# Shaping a nanobody against a DUF3489 domain

A glutamate on a helix, charged yet flanked by leucines and a phenylalanine, marks the site considered here. The target is a DUF3489 domain-containing protein from Hyphomicrobiales, and the binder is a nanobody.

Target sequence: MAKPKPQPIADAAPATLTSRTTKQELVLSLLNRKEGASVEDIMKATSWQGHSVRGFFAGTVKKKLGFTLTSSRAEGEVRRYRIELRGAR

Starting nanobody: QVQLQESGGGLVQPGGSLRLSCAASGTIANIYAMGWYRQAPGKERELVASIFRLGLALYAESVEGRFTISRDNVKNTLYLQMNSLKPEDTAMYYCRDMDTGSWGQGTQVTVSS

Computed backbone of the complex, before any changes:
């Protein structure tokens, strides 16, 4: 299990190319696509754990921003999530 | 804290264009999310566009491709360019600081043949 080398830049090294704000806007853009995104897609794009992705859905997307978060799953495929800017009717 | 004032509404024919402005009483550069909402008579207020601090813009499906949200952090102003207007776009339009929940007072847009 242990890597033969330390994780790249995991210690005090400079962050690669993304900040928390940058990662949040990336996730929103992925969710806005017509095909949306799976939790796994988002984990890969952000390096977030699955629970952090789900926490972002509940706390920021739905609660703070008030977006509608829908999901669907085609047979044999993973669940994909999508946002819509429909306010309460 | 930050007060918002919309302007630029009016009466326009279908197919026409309007640009709404939302002047803020203070700096907006640190506001993470701002948006334009609209409310037609007898309907609930709905979000039509949001813009985020790093420039991501999101739109309701009904206005995608016709409306453009933007923000000017030097002038502390939020804009909504509305093109190809339809009668269904008739509503009072409000800007909002989505971080605090503060609303402007609204500007009327009427699209009528």
């Amino acid at each position: 299990m242990a890597k033969p080398k330390p994780q790249p830049i995991a210690d005090a090294a400079p962050a690669t190319l993304t900040s928390r704000t940058t990662k949040q806007e990336l996730v929103l853009s992925l969710l806005n696509r017509k095909e949306g995104a799976s939790v796994e897609d988002i984990m890969k794009a952000t390096s977030w754990q699955g629970h952090s992705v789900r926490g972002f859905f509940a706390g920021t997307v739905k609660k703070k921003l008030g977006f509608t978060l829908t999901s669907s799953r085609a047979e044999g495929e993973v669940r994909r999530y999508r946002i819509e800017l429909r306010g309460a009717r | 804290q930050v007060q918002l004032q919309e302007s630029g509404g009016g009466l326009v024919q279908p197919g026409g264009s309007l640009r709404l402005s939302c002047a803020a009483s203070g700096t907006i550069a640190n506001i993470y999310a701002m948006g334009w909402y609209r409310q037609a008579p007898g309907k609930e207020r709905e979000l039509v566009a949001s813009i985020f601090r790093l420039g991501l813009a999101l739109y309701a499906e009904s206005v995608e491709g016709r409306f453009t949200i933007s923000r000017d952090n030097v002038k502390n102003t939020l804009y909504l360019q509305m093109n190809s207007l339809k009668p269904e776009d008739t509503a009072m339009y409000y800007c909002r600081d989505m971080d605090t929940g503060s609303w402007g007072q609204g500007t009327q847009v009427t699209v009528s043949s």

Every structure and binding outcome here is computed rather than measured. Residues are numbered sequentially along each chain, without an antibody numbering scheme.

At the start, binder Tyr32 in CDR1 and Phe52, Leu54 and Leu56 in CDR2 surround that glutamate, target Glu25. Binder Leu47 in the framework and Leu58 in CDR2 cover target Phe67 and Leu85. Each mutant is made from and compared with the parent sequence, meaning the best design so far. All swaps are in the binder.

## Mutant 1

Phe52Met/Gly101Gln increases predicted affinity and becomes the parent sequence. Flexible Met52 keeps the old ring's contacts with target Glu25 and Leu28 but gives up Leu65 and Phe67. In CDR3, Gln101 grazes target Lys64, where glycine had no lasting partner. These contacts do not readily explain the gain.

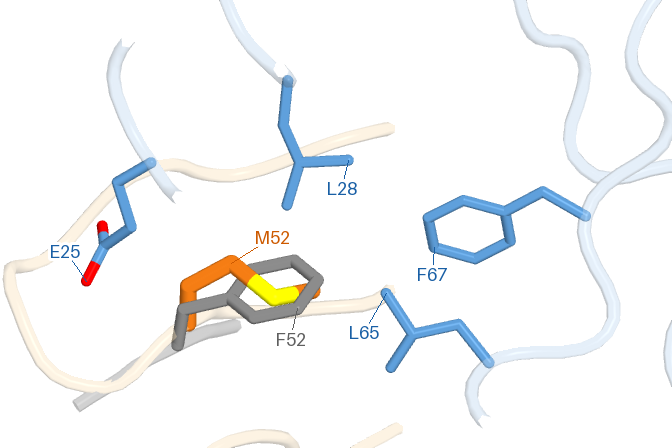
Phe52Met beside target Glu25, Leu28, Leu65 and Phe67, with the old side chain gray, the new one orange and target residues blue. Here and below, any dashes link polar atoms that lie close in one sampled model; the description keeps to bonds found in a majority of the models.

## Mutant 2

With Arg53Phe/Leu54Ile, predicted affinity decreases sharply. In the parent sequence, both CDR2 residues make backbone hydrogen bonds to target Glu25, and the leucine rests against target Thr21 and Thr22. The mutant cannot be placed reliably. A new ring beside a β-branched residue may distort this loop.

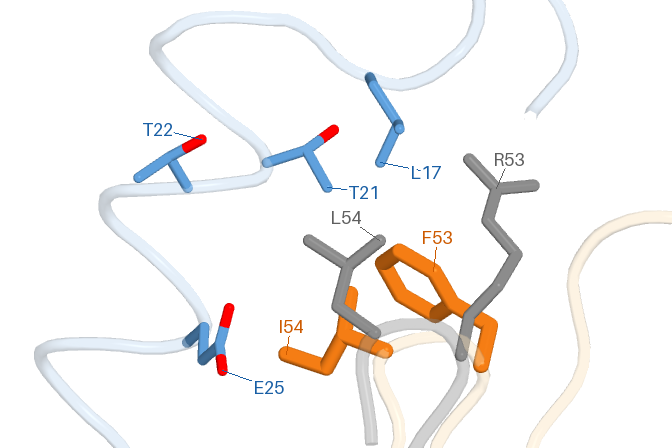
Arg53Phe and Leu54Ile near target Leu17, Thr21, Thr22 and Glu25.

## Mutant 3

Tyr32Asp/Ala57Leu brings a large decrease in predicted affinity. Asp32 loses the tyrosine's contacts with target Thr21 and Glu25, and CDR2's Leu57 loses alanine's faint contact with target Asn32. The binder shifts, and its Leu47 leaves target Ala88. A short carboxylate is plausibly a poor neighbor for the glutamate.

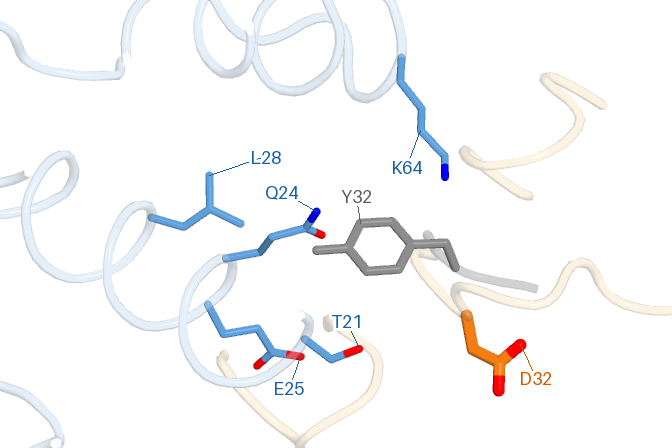
Tyr32Asp with target Thr21, Gln24, Glu25, Leu28 and Lys64.

## Mutant 4

Predicted affinity decreases steeply for Tyr32His/Met52Asn. The original pair covers target Thr21, Glu25 and Leu28, whereas the mutant has no dependable modeled arrangement. Both replacements are smaller and polar, so they may shield the target leucine poorly.

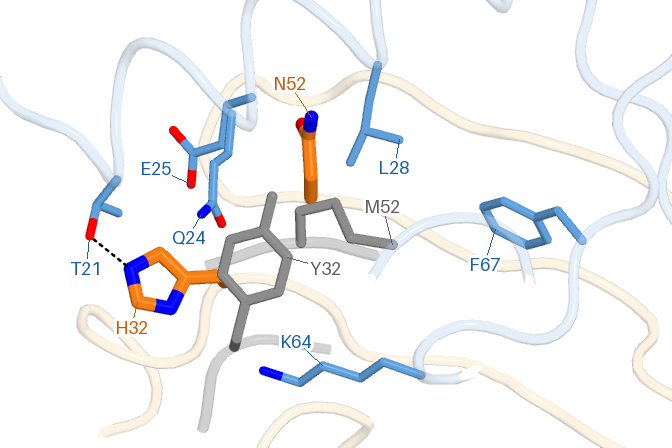
Tyr32His and Met52Asn near target Thr21, Glu25, Leu28 and Phe67.

## Mutant 5

Leu54Arg/Ala57Lys greatly decreases predicted affinity. Arg54 retains the backbone bond to target Glu25 and adds a hydrogen bond to Thr22, but leaves Thr21. Lys57 finds no stable partner. Binder Tyr32 also loses target Thr21 and Glu25, and binder Leu47 loses Ala88. Positive charge near the glutamate yields no salt bridge here, and the new bond apparently cannot repay the lost packing.

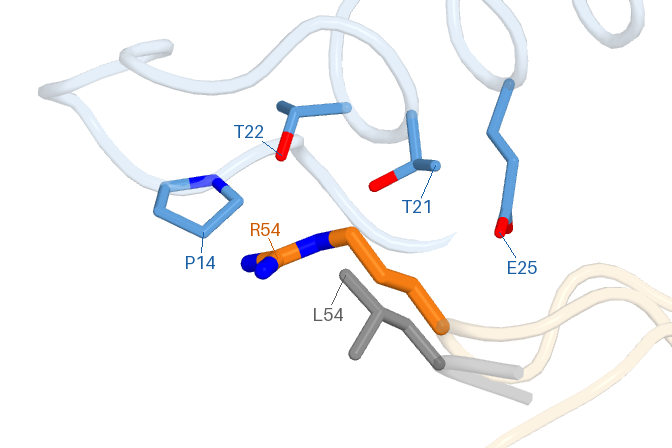
Leu54Arg near target Thr21, Thr22 and Glu25, with the old binder laid onto the new pose.

## Mutant 6

For Tyr32Leu/Leu56Gln, predicted affinity decreases markedly. Leu32 trades target Thr21 for Leu28. Polar Gln56 keeps only target Ser29, giving up Leu28 and both the packing and backbone bond at Glu25. Binder Arg53 reaches target Thr21, but binder Leu54 leaves both threonines, suggesting that the disturbance spreads along CDR2.

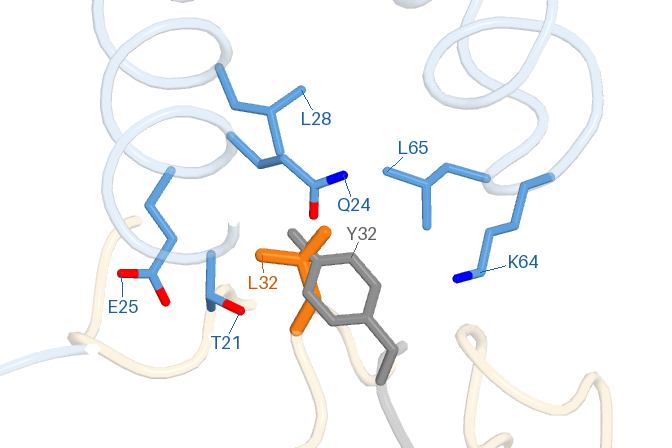
Tyr32Leu among target Thr21, Glu25, Leu28 and Leu65.

## Mutant 7

Tyr32Thr/Arg53Asn decreases predicted affinity by a wide margin. Asn53 preserves the backbone bond to target Glu25, but Thr32 loses that glutamate and only brushes Thr21. Binder Leu54 and Leu56 lose packing against target Thr21 and Glu25, respectively. Threonine may be too short to replace a ring.

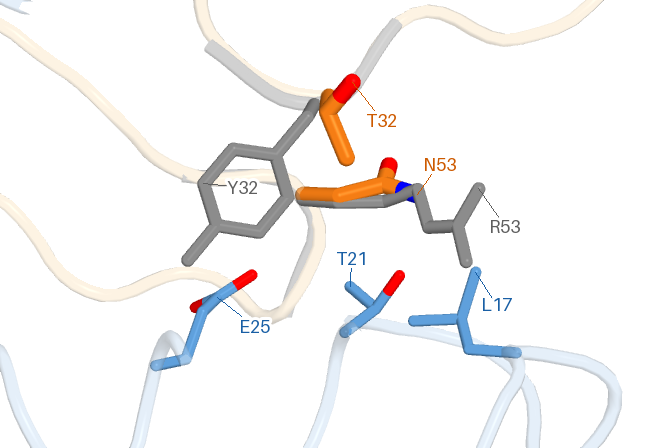
Tyr32Thr and Arg53Asn near target Leu17, Thr21 and Glu25, with the old binder laid onto the new pose.

## Mutant 8

With Leu56Met/Tyr59Phe, predicted affinity decreases. Met56 reproduces leucine's contacts with target Glu25, Leu28 and Ser29, including the backbone bond. In CDR2, Phe59 skims target Leu85 just as tyrosine does. The contacts leave this loss unexplained.

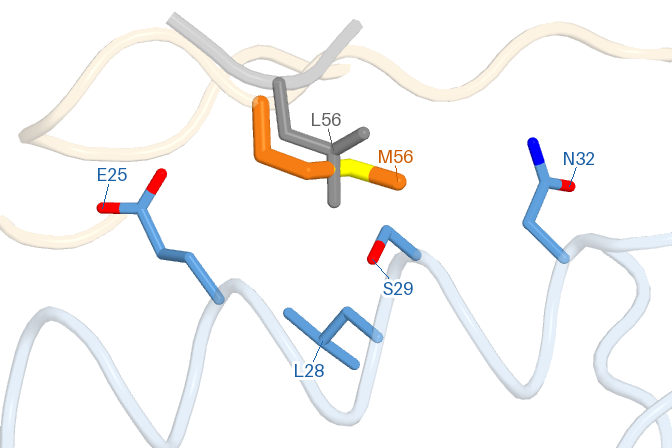
Leu56Met beside target Glu25, Leu28, Ser29 and Asn32.

## Mutant 9

Tyr32Phe/Leu58Arg strongly decreases predicted affinity, and no trustworthy complex emerges. The first swap removes only a hydroxyl from the ring beside target Thr21 and Glu25. The second puts a charge where leucine meets target Asn32, Phe67 and Leu85, a mostly nonpolar patch, and is chemically the more drastic change.

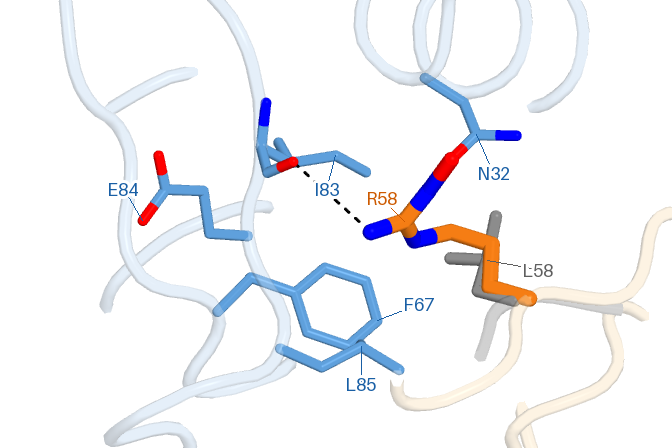
Leu58Arg near target Asn32, Phe67, Ile83 and Leu85.

## Mutant 10

Predicted affinity increases with Tyr32Phe/Gln101Arg, and both swaps enter the parent sequence. Phe32 keeps target Thr21 and Glu25 and adds Gln24, Leu28 and Leu65; without its hydroxyl, the ring may settle more easily against the leucines. Arg101 replaces a glancing contact at target Lys64 with a hydrogen bond to the backbone of target Lys63.

Either swap could supply the gain. Because mutant 9 also contains Phe32, its loss probably stems from Arg58.

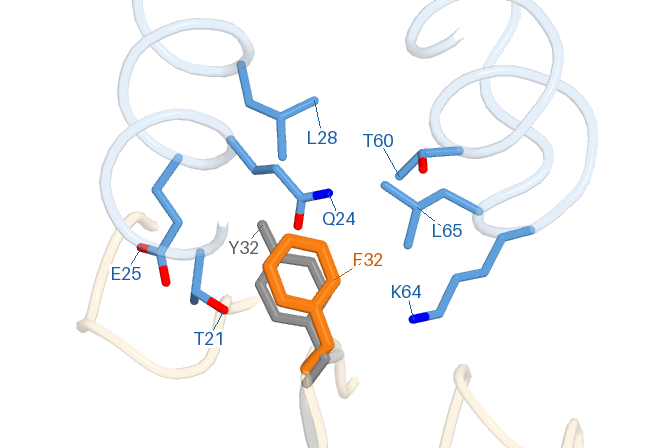
Tyr32Phe among target Thr21, Gln24, Glu25, Leu28 and Leu65.

## Mutant 11

Met52Val/Gly55Ile causes a steep decrease in predicted affinity. Met52 reaches target Phe67 in the current parent sequence, but shorter Val52 holds only Glu25 and Leu28. Ile55, like glycine, scarcely meets target Glu25. Binder Arg53 trades its backbone bond to that glutamate for packing, while binder Phe32 and Leu54 lose target Glu25 and Thr22, respectively. The CDR2 turn may need glycine's freedom.

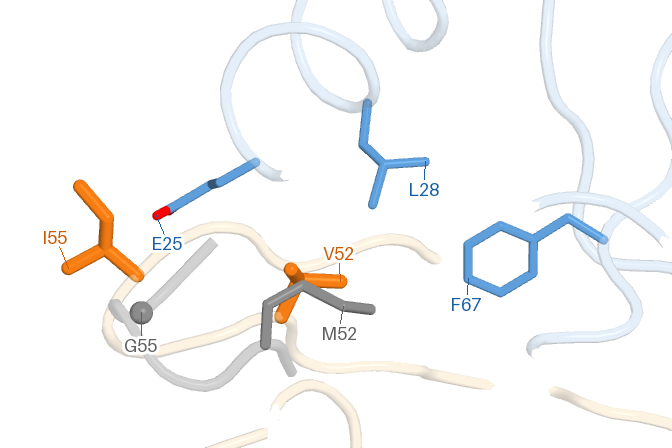
Met52Val and Gly55Ile with target Glu25, Leu28 and Phe67.

## Mutant 12

For Phe32Val/Arg96Lys, predicted affinity decreases greatly. Val32 sustains none of the ring's contacts, and binder Arg101 loses its bond to target Lys63. In CDR3, Lys96 preserves arginine's hydrogen bond to the backbone of target Arg89, so the missing ring is the likelier cause.

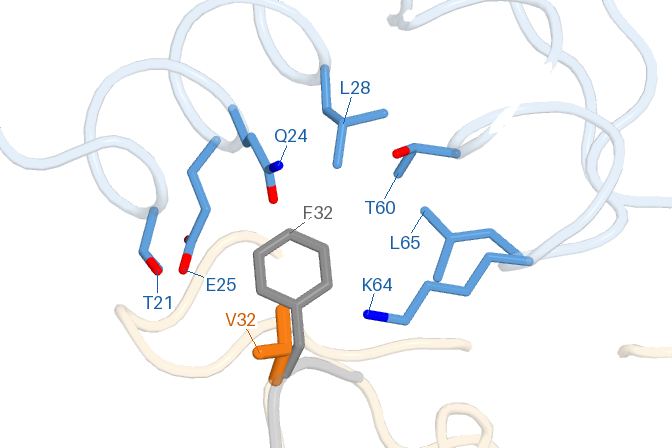
Phe32Val near target Thr21, Gln24, Glu25, Leu28 and Leu65.

## Mutant 13

Gly55Ala/Leu56Phe sharply decreases predicted affinity. Ala55 remains at the fringe of target Glu25. Phe56 retains target Leu28 and Ser29 and reaches Asn32, but forfeits both packing and the backbone bond at Glu25. Extra hydrophobic bulk seems to draw this part of the loop off the glutamate.

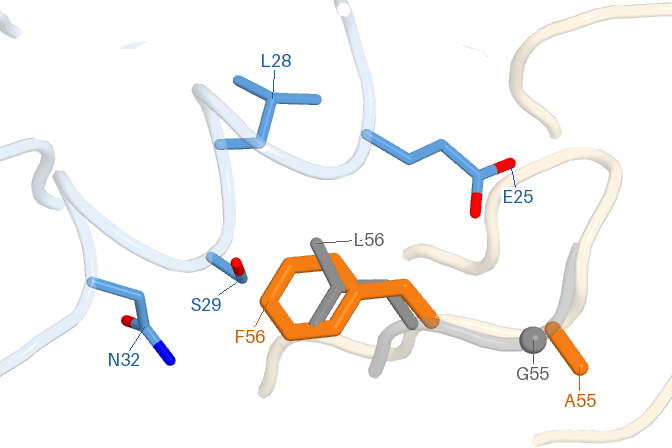
Gly55Ala and Leu56Phe beside target Glu25, Leu28, Ser29 and Asn32.

## Mutant 14

With Phe32Leu/Leu56Ile comes a large decrease in predicted affinity. Leu32 keeps only target Glu25 and Leu28. Ile56 keeps only target Ser29 and loses its backbone bond, suggesting that branching matters even at equal size. Binder Glu61 gains a salt bridge to target Arg86, but binder Asp99 loses one to Lys64, and other contacts with target Thr22 and Arg89 disappear.

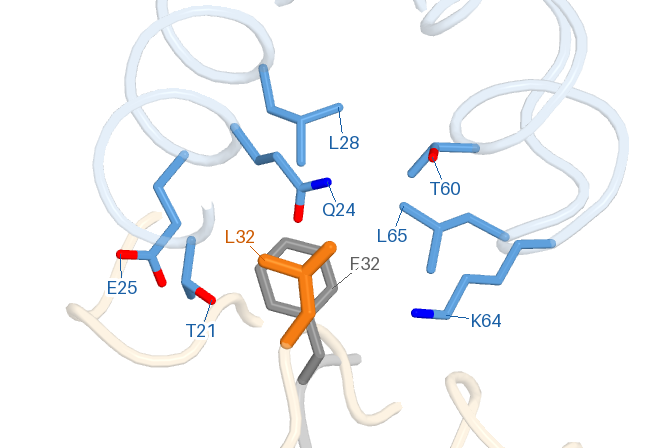
Phe32Leu among target Thr21, Gln24, Glu25, Leu28 and Leu65.

## Mutant 15

Arg53Tyr/Leu56Ala decreases predicted affinity substantially. Tyr53 loses the backbone bond to target Glu25 and merely brushes it and Ile9. Ala56 keeps its own bond but cannot reach target Leu28 or Ser29. The salt bridge from binder Asp99 to target Lys64 also goes. CDR2 probably needs both backbone bonding and side-chain coverage.

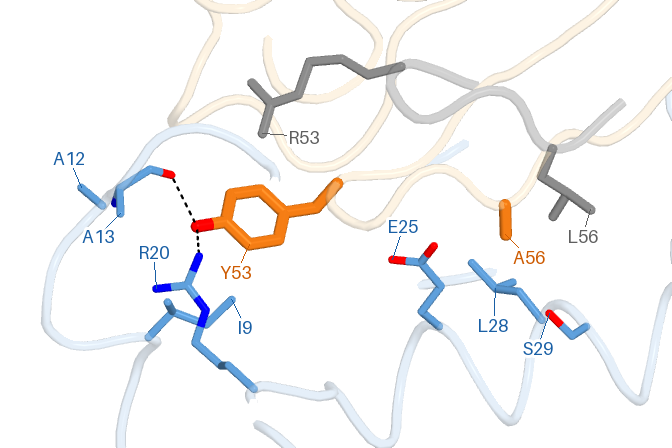
Arg53Tyr and Leu56Ala near target Ile9, Glu25, Leu28 and Ser29.

## Mutant 16

For Phe32Leu/Leu54Asn, predicted affinity decreases steeply. Leu32 holds only target Gln24 and Glu25, while Asn54 keeps its backbone bond but leaves both target threonines. Binder Arg53 gains a salt bridge to Glu25, yet it and binder Leu56 lose their backbone bonds there, and Met52 loses its packing. The charge pair appears a poor substitute for that network.

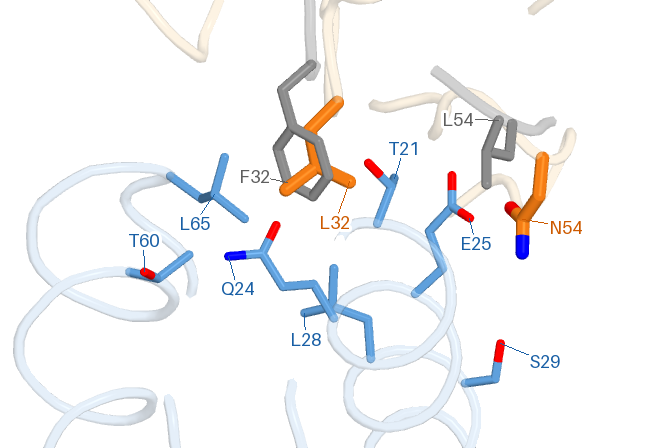
Phe32Leu and Leu54Asn with target Thr21, Gln24, Glu25 and Leu28.

## Mutant 17

Leu58Ile/Met98Ile increases predicted affinity and is carried forward as the parent sequence. Ile58 keeps target Asn32, Phe67 and Leu85 and adds Ile83, on a strand. In CDR3, Ile98 retains target Leu65 but releases Phe67, which binder Ser50 now meets. Binder Phe32 loses target Glu25, and binder Asp99 loses its packing and salt bridge with Lys64. A better nonpolar fit may outweigh these losses, though neither swap is tested alone.

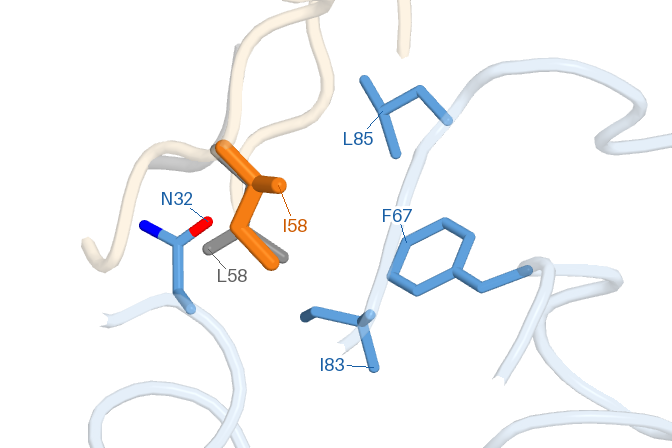
Leu58Ile beside target Asn32, Phe67, Ile83 and Leu85.

## Mutant 18

With Ala33Met/Ser50Trp, predicted affinity decreases greatly. In the parent sequence, CDR1's Ala33 grazes target Leu65 and CDR2's Ser50 lies against target Phe67. The mutant's placement is uncertain, but two much larger side chains could crowd the surfaces apart.

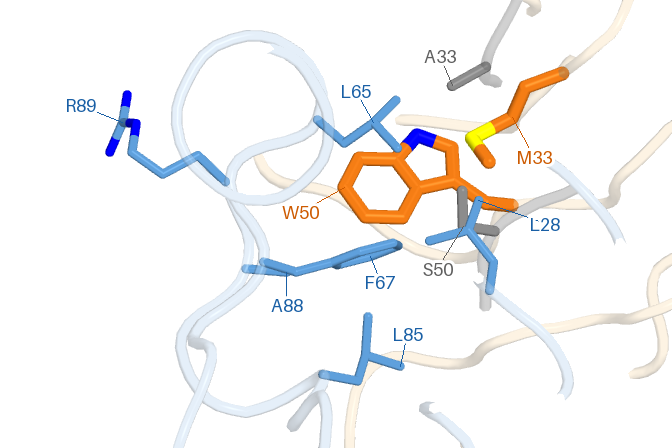
Ala33Met and Ser50Trp near target Leu28, Leu65, Phe67 and Leu85.

## The resulting design

Mutant 17 is the best overall, with a confidently modeled interface and a large increase in predicted affinity over the start. It carries Tyr32Phe/Phe52Met/Leu58Ile/Met98Ile/Gly101Arg.

Final sequence: QVQLQESGGGLVQPGGSLRLSCAASGTIANIFAMGWYRQAPGKERELVASIMRLGLAIYAESVEGRFTISRDNVKNTLYLQMNSLKPEDTAMYYCRDIDTRSWGQGTQVTVSS

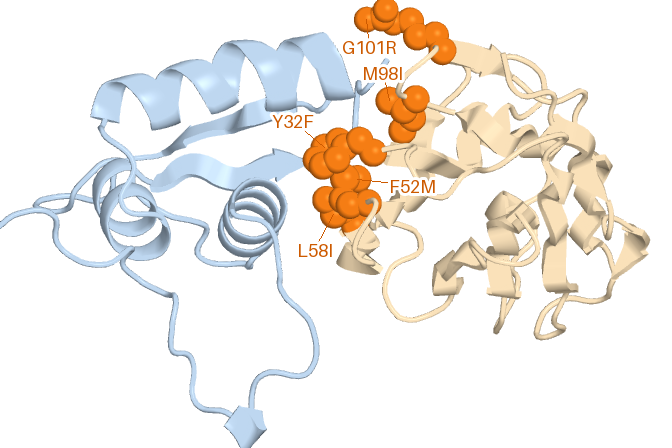
The whole final complex, with the target pale blue, the binder pale orange and side chains that differ from the start as orange spheres.

## What this target wants from a binder

The predictions favor holding target Glu25 through backbone hydrogen bonds from binder Arg53, Leu54 and Leu56, with Gly55 retained between the leucines. Leu54 covers target Thr21 and Thr22, while Leu56 covers target Leu28 and Ser29.

Around this polar center, they favor closely fitted nonpolar side chains: binder Phe32 against target Gln24, Leu28, Lys64 and Leu65, Met52 spanning target Glu25, Leu28 and Phe67, and Leu47, Ile58 and Ile98 over the patch formed by target Leu65, Phe67, Ile83 and Leu85. At the edge, binder Glu44 forms a salt bridge with target Arg89, and binder Arg96 bonds to its backbone.

Because the swaps come in pairs, rules for single positions remain inferences. With that caution, the predictions argue against smaller or more polar residues at binder position 32, replacing the leucines at 54 and 56, charge at 58, and added bulk at 33, 50 or 55.